Side-chain replacements in an antibody Fv directed at an archaeal Sm domain-containing protein

The site on this archaeal Sm domain-containing protein posed a problem of mixed chemistry. Its strands placed glutamates and an arginine beside aromatic and aliphatic side chains, while neighbouring loops and helices exposed backbone groups. A binder had to cover the nonpolar surface without burying polar groups unpartnered. All structures and binding outcomes described here, however plausible, were computed rather than measured.

Target sequence: MFPNEKLKELINNKIRVEMKEQNLLLEGRLKAADDYMNIHLEDTKEIIDGKEKRALGSVILRGNNIIYLEKIN

Starting Fv: VH: QVQLQQSGPGLVKPSQTLSLTCGISGDSITNTTVNWNWLRQSPSRGLEWLGRTFYSSQWNNDYAVSMKSRITINPDTSRNQFSLQLNSVTPEDTAVYYCARFKLGLRTGDSKDRAVWGRGTLVTVSS VL: QSVLTQPPSASGTPGQRVTISCSGSSSNSIINFVNWYQQVPGKPPKLLIYYDDKRISGVSDRFSGSKSGTSASLAISGLQSEDEADYYCEAFDFGLLELVFGGGTKLTVL

The two are predicted to dock like this:
């Protein structure tokens, strides 16, 4: 039984992530996810009002701050 | 104000395809900060999320695992609407069907825009 | 089937405080934040609370949300007859990558 198995299937895919902190919407390529939903994104960009605003590169997102995520492509 | 207008037949025979349409006023279906959803509600199963479509560089779809083999959600940018097709229906598919617009993030802080639902369409599957 | 568990009913008298709980039903469920909807018969669900504890603009401050551990709660203070409705919790389940709903709670105002 692997509660985050579906999240790990998204590794190497582009995802869009909604974060509670600072009301961020981020896009990036998912490189890793752990059992606590902490995730590593690469080529990460912040999206404001539908537009890319800032390149963030490689980031680690805390699982307890993730509101929602979805695969994009 | 964003409003959703649902249309489609209320009676469908078993084994046929259920088809519904959701028209959008006050927003564009290509708004990249939202996703466009179909849900349904029945006394036996309650509220169920069926799937969504959304635009982010390309059109994207996600479907509930229980529906994946039978469901299609299509955007129509020229008419500013999106559709639900559910194949091979049975009486267990009888429900009130809703379309809904869910906004990602609240950059401006206007939380009223977080969720907008259509009025619902009762679809009965019966011979 | 409901992924989120709610009591099927709740009741109170005018002026009282009522709480409705919501928790994950399965060990495969991964729920971070809970939203709350009110549904009056014949109408679509209306969002009241999002991200556990944030009130939608225009919703009375008699409604509040909270979360302790894996259990979320909706509280309604100063209960009024118009609060009689069905209440649903909703969340994004990271185990499924789907939106999931509770089975609903029918609130009766006595």
């Amino acid at each position: 039984m692997f509660p985050n198995e579906k999240l790990k299937e998204l590794i190497n895919n582009k995802i869009r992530v909604e974060m509670k902190e600072q009301n961020l919407l981020l896009e990036g390529r998912l490189k890793a996810a752990d059992d606590y939903m902490n995730i590593h994104l690469e080529d990460t960009k912040e999206i404001i009002d539908g537009k890319e605003k800032r390149a963030l590169g490689s980031v680690i997102l805390r699982g307890n701050n993730i509101i929602y995520l979805e695969k994009i492509n | 104000q964003v409003q959703l207008q649902q249309s489609g037949p209320g009676l469908v025979k078993p084994s046929q395809t259920l088809s519904l349409t959701c028209g959008i006023s006050g927003d564009s279906i290509t708004n990249t900060t939202v996703n466009w959803n179909w849900l349904r509600q029945s006394p036996s199963r309650g509220l169920e999320w069926l799937g969504r479509t959304f635009y982010s560089s390309q059109w994207n779809n996600d479907y509930a695992v229980s529906m994946k083999s039978r469901i299609t959600i299509n955007p129509d940018t020229s008419r500013n609407q999106f559709s639900l097709q559910l194949n091979s229906v049975t009486p267990e598919d009888t429900a009130v069907y809703y379309c809904a617009r869910f906004k990602l993030g609240l950059r401006t802080g206007d939380s009223k825009d977080r969720a907008v639902w259509g009025r619902g369409t009762l679809v009965t599957v019966s011979s | 089937q409901s992924v989120l568990t709610q009591p099927p009913s709740a009741s109170g008298t005018p002026g009282q405080r009522v709480t409705i709980s919501c928790s994950g039903s399965s060990s495969n469920s991964i729920i971070n934040f809970v939203n709350w909807y009110q549904q009056v018969p014949g109408k679509p669900p209306k969002l009241l609370i999002y991200y556990d504890d944030k009130r939608i603009s225009g919703v009375s401050d008699r409604f509040s949300g909270s979360k302790s551990g894996t259990s979320a709660s909706l509280a309604i203070s100063g209960l009024q007859s118009e609060d009689e409705a069905d209440y649903y919790c909703e969340a994004f389940d990271f185990g499924l990558l789907e939106l999931v709903f509770g089975g609903g709670t029918k609130l009766t105002v006595l």

Numbering is sequential along each chain. Binder residues are marked VH or VL, and unmarked residues belong to the target. In the starting design, the first baseline, VH Asn35 and VH Arg52 engaged Tyr68 and Glu70, while VH Arg114 and VL Tyr51 engaged Glu18. VL Phe33, VL Phe92 and VL Phe94 covered the stretch from Asn65 to Leu69.

Candidate 1. VL Phe94→Tyr, in CDR-L3, lowered predicted affinity. The tyrosine still lay against Met37 and Ile66 and added hydrogen bonds to the backbone of Ile66 and Ile67. However, it left Leu69, and VL Asn32 lost its own bond to Ile66. The new polar contacts apparently did not repay these losses.

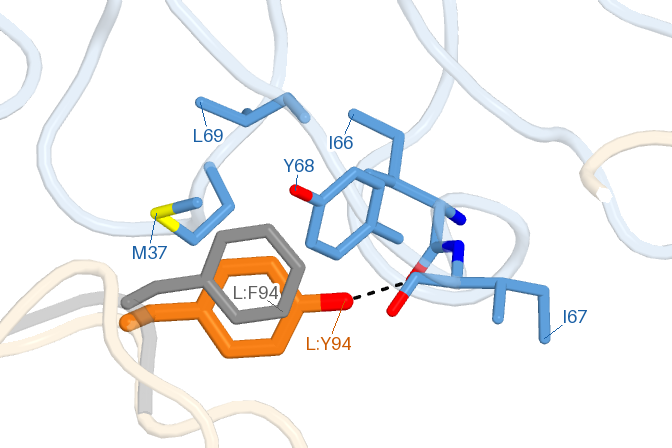
VL Phe94→Tyr, with the old side chain gray, the new one orange, and target residues including Met37, Ile66 and Leu69 blue. Throughout, dashed lines are the polar contacts of just the one model drawn; only those that persist from model to model count as bonds in the text.

Candidate 2. VH Ser57→Lys, VH Asn60→Leu, VH Arg107→Lys and VL Tyr51→Lys together scored far below the baseline. No reliable complex was obtained, so the new contacts were unknown. VL Tyr51, in CDR-L2, had hydrogen-bonded to Glu18 and rested against Lys20 and Ile67. A lysine there may have been repelled by Lys20, although the VH replacements also put contacts with Ile48, Ile72 and Asn73 at risk.

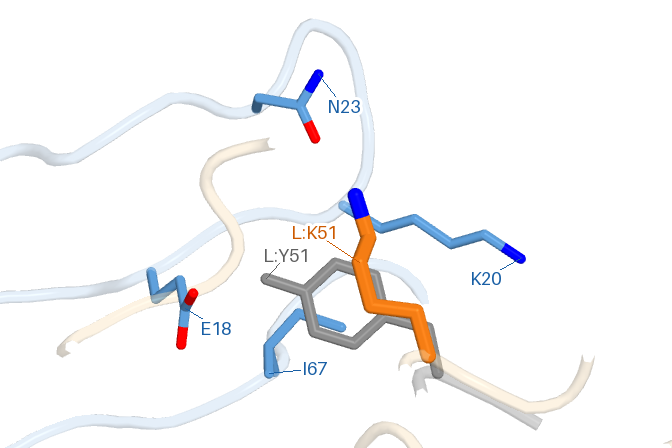
VL Tyr51→Lys overlaid on the baseline complex, near target Glu18, Lys20 and Ile67.

Candidate 3. With VH Thr32→Asn, VH Arg107→Thr, VL Tyr51→Lys and VL Leu97→Gly, predicted affinity fell steeply. The Fv again could not be placed with confidence. The recurrence cast suspicion on VL Lys51 without isolating it, since removing the VL Leu97 side chain also took away the group that had covered helical Lys6 and Leu10.

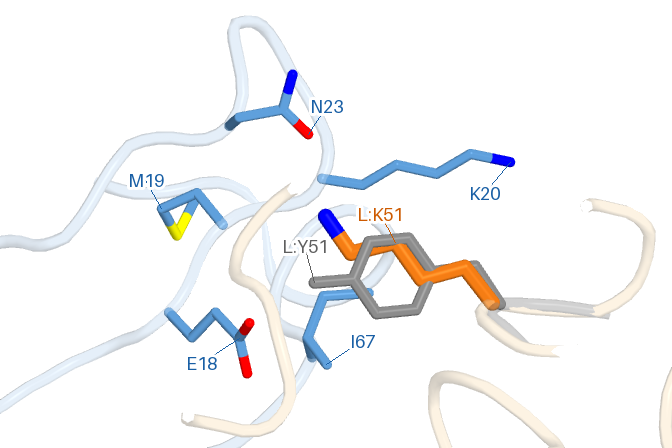
VL Tyr51→Lys superimposed on the baseline complex, with target Glu18, Met19, Lys20 and Ile67.

Candidate 4. VL Gly95→His, in CDR-L3, made the Fv much less likely to bind, by the model. The glycine had only grazed Pro3 and Lys6, and the variant gave no dependable arrangement. This version of the loop may have lacked the room or flexibility for an imidazole.

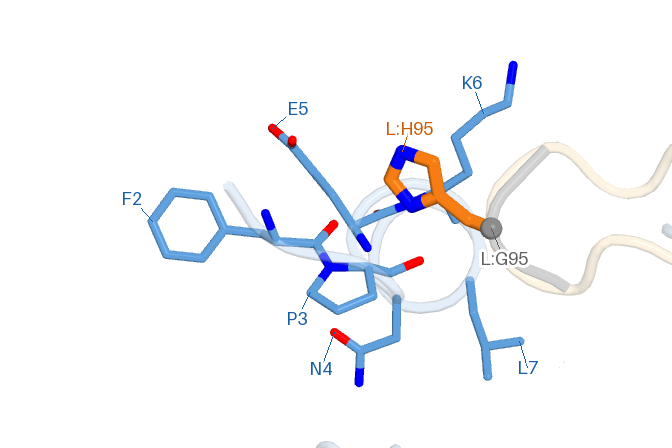
VL Gly95→His overlaid on the baseline complex, beside target Phe2 through Leu7.

Candidate 5. VH Phe54→Met, in CDR-H2, raised predicted affinity and was carried forward. The ring had touched Arg16, Glu70 and Ile72, whereas methionine touched only Ile72. VH Arg52 settled against Glu70, and VH Asp62 no longer sat near that like charge, although VH Arg107 left Ile48. A flexible side chain probably allowed a better charge arrangement around Glu70.

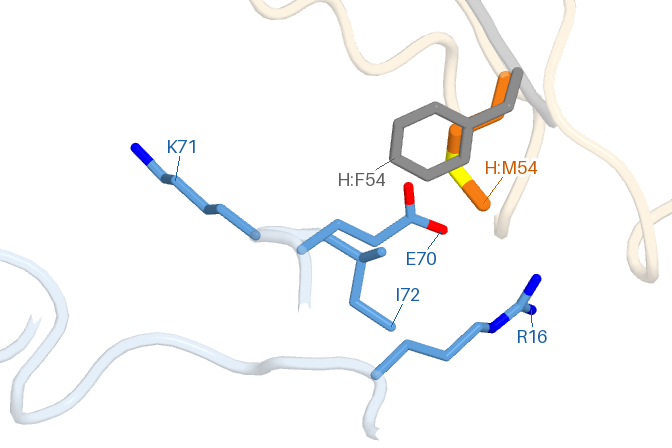
VH Phe54→Met with target Arg16, Glu70 and Ile72.

Candidate 6. The pair VH Asn35→Tyr and VL Phe94→Tyr scored far below the new baseline. In CDR-H1, VH Tyr35 kept a hydrogen bond to Glu70 but lost the one to Tyr68, and VH Asp62 again approached Glu70. VL Tyr94 once more gave up Leu69, and contacts from VH Met54 to Ile72 and VL Leu97 to Leu10 disappeared. The added bulk seemed to disturb both chains.

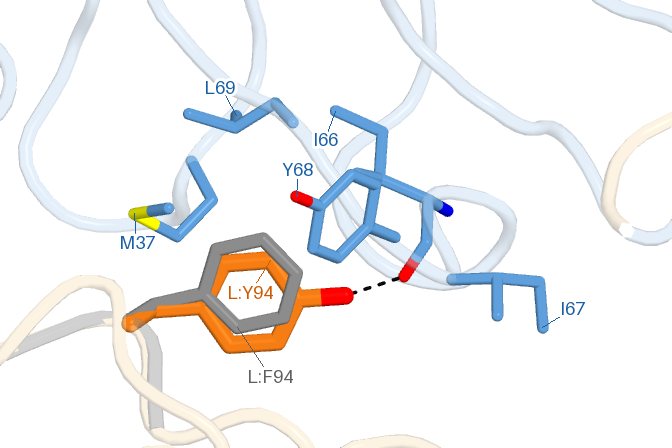
VL Phe94→Tyr among target Met37, Ile66 and Leu69.

Candidate 7. VH Met54→Leu, VH Thr108→Ser, VH Gly109→Ala and VL Phe94→Gly scored above the baseline, and all were adopted. VH Leu54 met Glu70 instead of Ile72. In CDR-H3, VH Ser108 lost the threonine's hydrogen bond to Asp49, and VH Ala109 made no persistent contact. VL Gly94 surrendered the ring's hydrophobic contacts and VL Asn32 its bond to Ile66, while VL Leu97 reached Leu7. These changes, mostly losses, did not readily explain the gain.

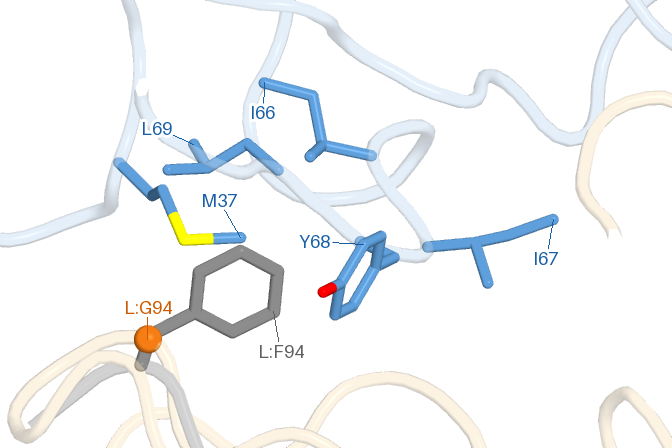
VL Phe94→Gly beside target Met37, Ile66 and Leu69.

Candidate 8. After VH Gly105→Asp and VL Asn32→Tyr, predicted affinity fell sharply, and the Fv sat differently on the target. VL Tyr32, in CDR-L1, kept the bond to the Gly63 backbone and added contacts with Pro3, Met37, Ile66 and Leu69. VH Asp105, in CDR-H3, lost the glycine's backbone bond to Glu18. Either repulsion between carboxylates or the bulk of the new ring could have driven the shift.

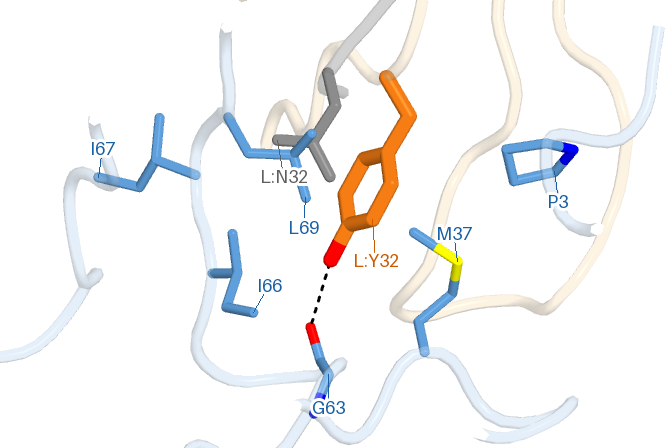
VL Asn32→Tyr, with the previous binder overlaid on the new complex, near target Pro3, Met37, Gly63 and Ile66.

Candidate 9. VH Ser56→Ile, in CDR-H2, scored far below the baseline. Isoleucine retained the contact with Ile72 and added Arg16, while VL Leu97 left Leu7. So large a penalty was not evident from the contacts, but a branched nonpolar group may have suited the charged surroundings of Arg16 poorly.

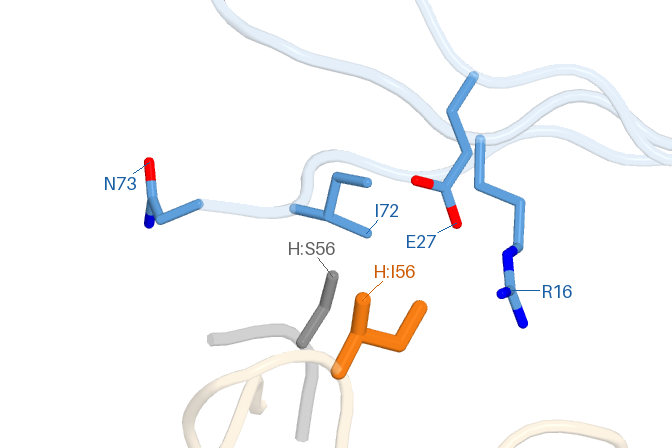
VH Ser56→Ile with target Arg16, Glu27 and Ile72.

Candidate 10. VH Ser57→Asn, VL Tyr51→Leu, VL Gly94→Arg and VL Gly95→Lys left predicted affinity essentially unchanged, and the baseline was retained. VL Leu51 kept Ile67 but lost Glu18. VL Arg94 hydrogen-bonded to the backbone of Tyr36, Gly63 and Ile66, as suits a donor-rich guanidinium. VL Lys95 met Pro3, and VH Asn57 met Asn73. These gains may have offset the losses, which included the contact between VL Leu97 and Leu10.

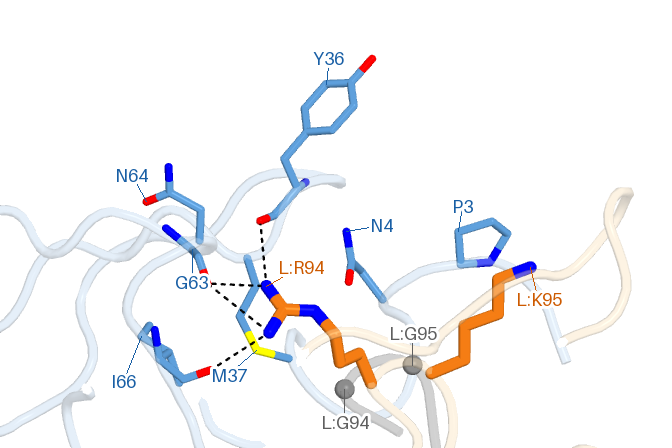
VL Gly94→Arg and VL Gly95→Lys near target Pro3, Tyr36, Gly63 and Ile66.

Candidate 11. An Fv carrying VH Asn35→Arg, VH Arg52→Leu, VH Ser56→Thr and VL Phe33→Tyr was less likely to bind, by the model. VH Arg35 formed salt bridges with Glu18 and Glu70, but VH Leu52 could neither pair with Glu70 nor hydrogen-bond to Tyr68. VL Tyr33 touched only Ile67, whereas phenylalanine had spanned Lys20 and Asn64 through Ile67. The new ion pairs apparently did not compensate.

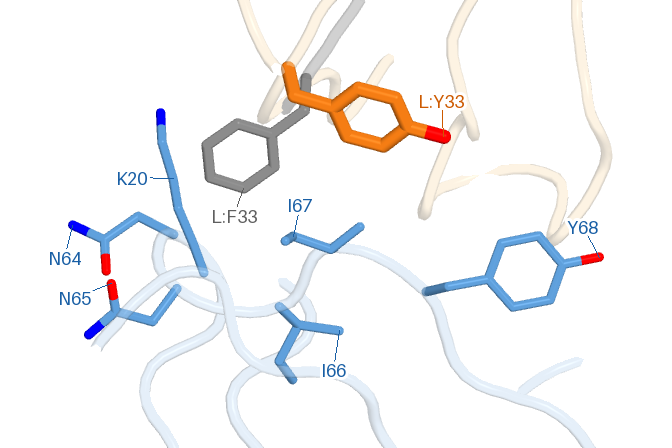
VL Phe33→Tyr with target Lys20 and Asn64 through Tyr68.

Candidate 12. VH Thr30→Ser, VH Leu54→Phe, VH Ser57→Asp and VL Ile56→Val scored below the baseline. VH Phe54 regained Arg16 and Ile72, but VH Ser56 lost Ile72. VH Asp57 paired with Lys14 and Lys53 while approaching the like-charged Glu27, and the other replacements made no lasting contact. Given candidate 5, the restored ring plausibly contributed to the decline.

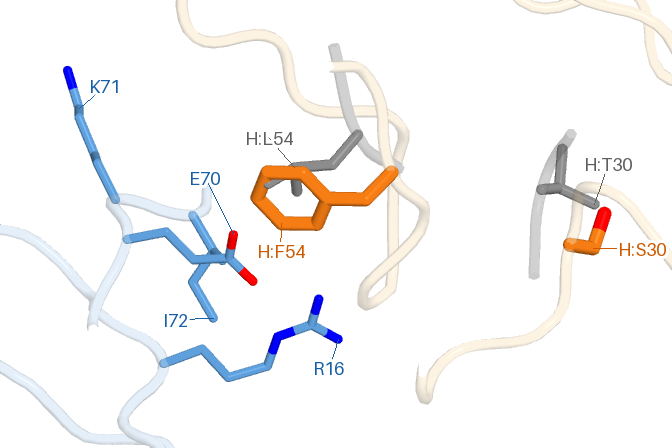
VH Leu54→Phe and VH Thr30→Ser, shown with target Arg16, Glu70 and Ile72.

Candidate 13. With VH Ser108→Thr and VL Gly95→His, predicted affinity rose, and both entered the baseline. VH Thr108 recovered its hydrogen bond to Asp49. Where glycine had only brushed the target, VL His95 lay against Phe2 and Asn4 and bonded to the Pro3 backbone, and the VL Gly94 backbone bonded to Asn4. The same histidine had been strongly disfavored in candidate 4, so removal of the adjacent VL Phe94 ring may have made room for it. The effects of the two replacements were not separated.

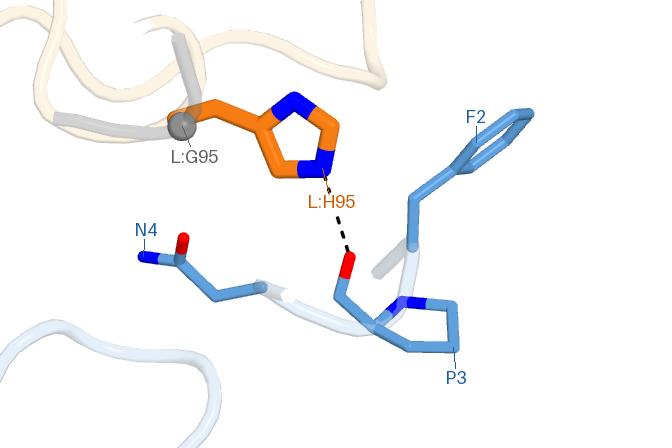
VL Gly95→His beside target Phe2, Pro3 and Asn4.

Candidate 14. VL Asn32→Leu, VL Phe33→Gly, VL Lys54→Asp and VL Leu97→Lys made binding far less likely, by the model. No trustworthy complex emerged. The replacements removed the asparagine that had bonded to Gly63 and the broadly contacting CDR-L1 ring, and put a cation where leucine had met Lys6, Leu10 and Leu69. Any of these could have been responsible.

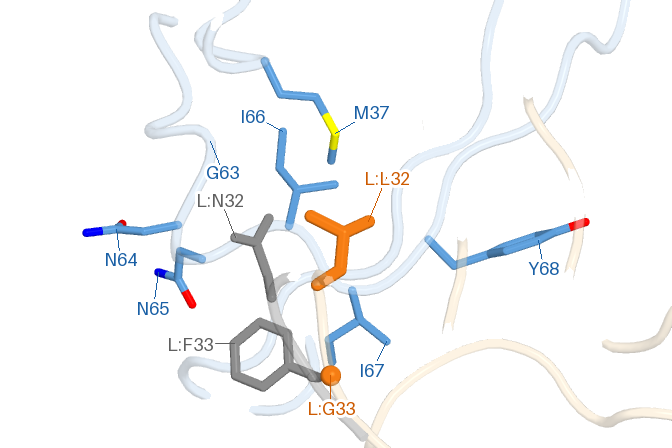
VL Asn32→Leu and VL Phe33→Gly overlaid on the baseline complex, near target Met37 and Gly63 through Tyr68.

Candidate 15. VH Asn60→Arg, VL Phe33→Tyr, VL Phe92→Leu and VL His95→Tyr brought a large fall in predicted affinity. The binding geometry was too uncertain to assign a cause. Each original residue had been engaged, including VH Asn60 with Ile72 and VL Phe92 with Tyr68 and Leu69. VL Tyr33 had also accompanied the decline in candidate 11.

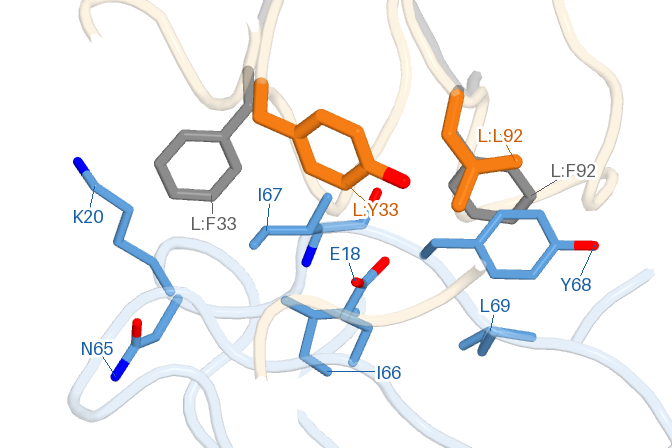
VL Phe33→Tyr and VL Phe92→Leu superimposed on the baseline complex, with target Lys20, Ile67, Tyr68 and Leu69.

Candidate 13 was the best design overall and scored far above the start, with a confidently predicted interface. Its net replacements were VH Phe54→Leu, VH Gly109→Ala, VL Phe94→Gly and VL Gly95→His.

Final Fv: VH: QVQLQQSGPGLVKPSQTLSLTCGISGDSITNTTVNWNWLRQSPSRGLEWLGRTLYSSQWNNDYAVSMKSRITINPDTSRNQFSLQLNSVTPEDTAVYYCARFKLGLRTADSKDRAVWGRGTLVTVSS VL: QSVLTQPPSASGTPGQRVTISCSGSSSNSIINFVNWYQQVPGKPPKLLIYYDDKRISGVSDRFSGSKSGTSASLAISGLQSEDEADYYCEAFDGHLLELVFGGGTKLTVL

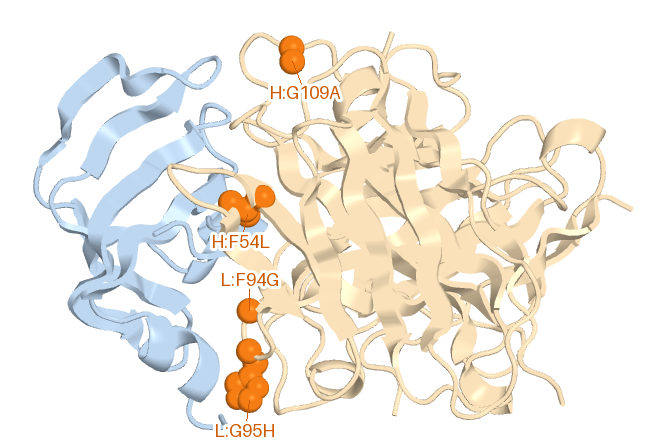
The final complex, with the target pale blue, the binder pale orange and side chains differing from the start as orange spheres.

Overall, the predictions favored polar partners for the target's acidic residues: VH Asn35 and VH Arg52 at Glu70 and nearby Tyr68; VH Arg114, VL Tyr51 and the VH Gly105 backbone at Glu18; and VH Thr108 at Asp49. They favored nonpolar cover from VL Phe33 and VL Phe92 over Ile66 through Leu69, and from VL Leu97 over the N-terminal helix. In CDR-H2 they preferred a nonaromatic hydrophobe at VH 54 and a small serine at VH 56. Histidine at VL 95 was favored only in a background that included VL Gly94.

Tyrosine at VL 94 and isoleucine at VH 56 were disfavored individually. Lysine at VL 51, tyrosine at VL 33, aspartate at VH 105 and large residues at VH 35 appeared only in unfavorable combinations, which was weaker evidence against them. Added hydrogen bonds or salt bridges generally did not raise predicted affinity when established nonpolar contacts were sacrificed for them.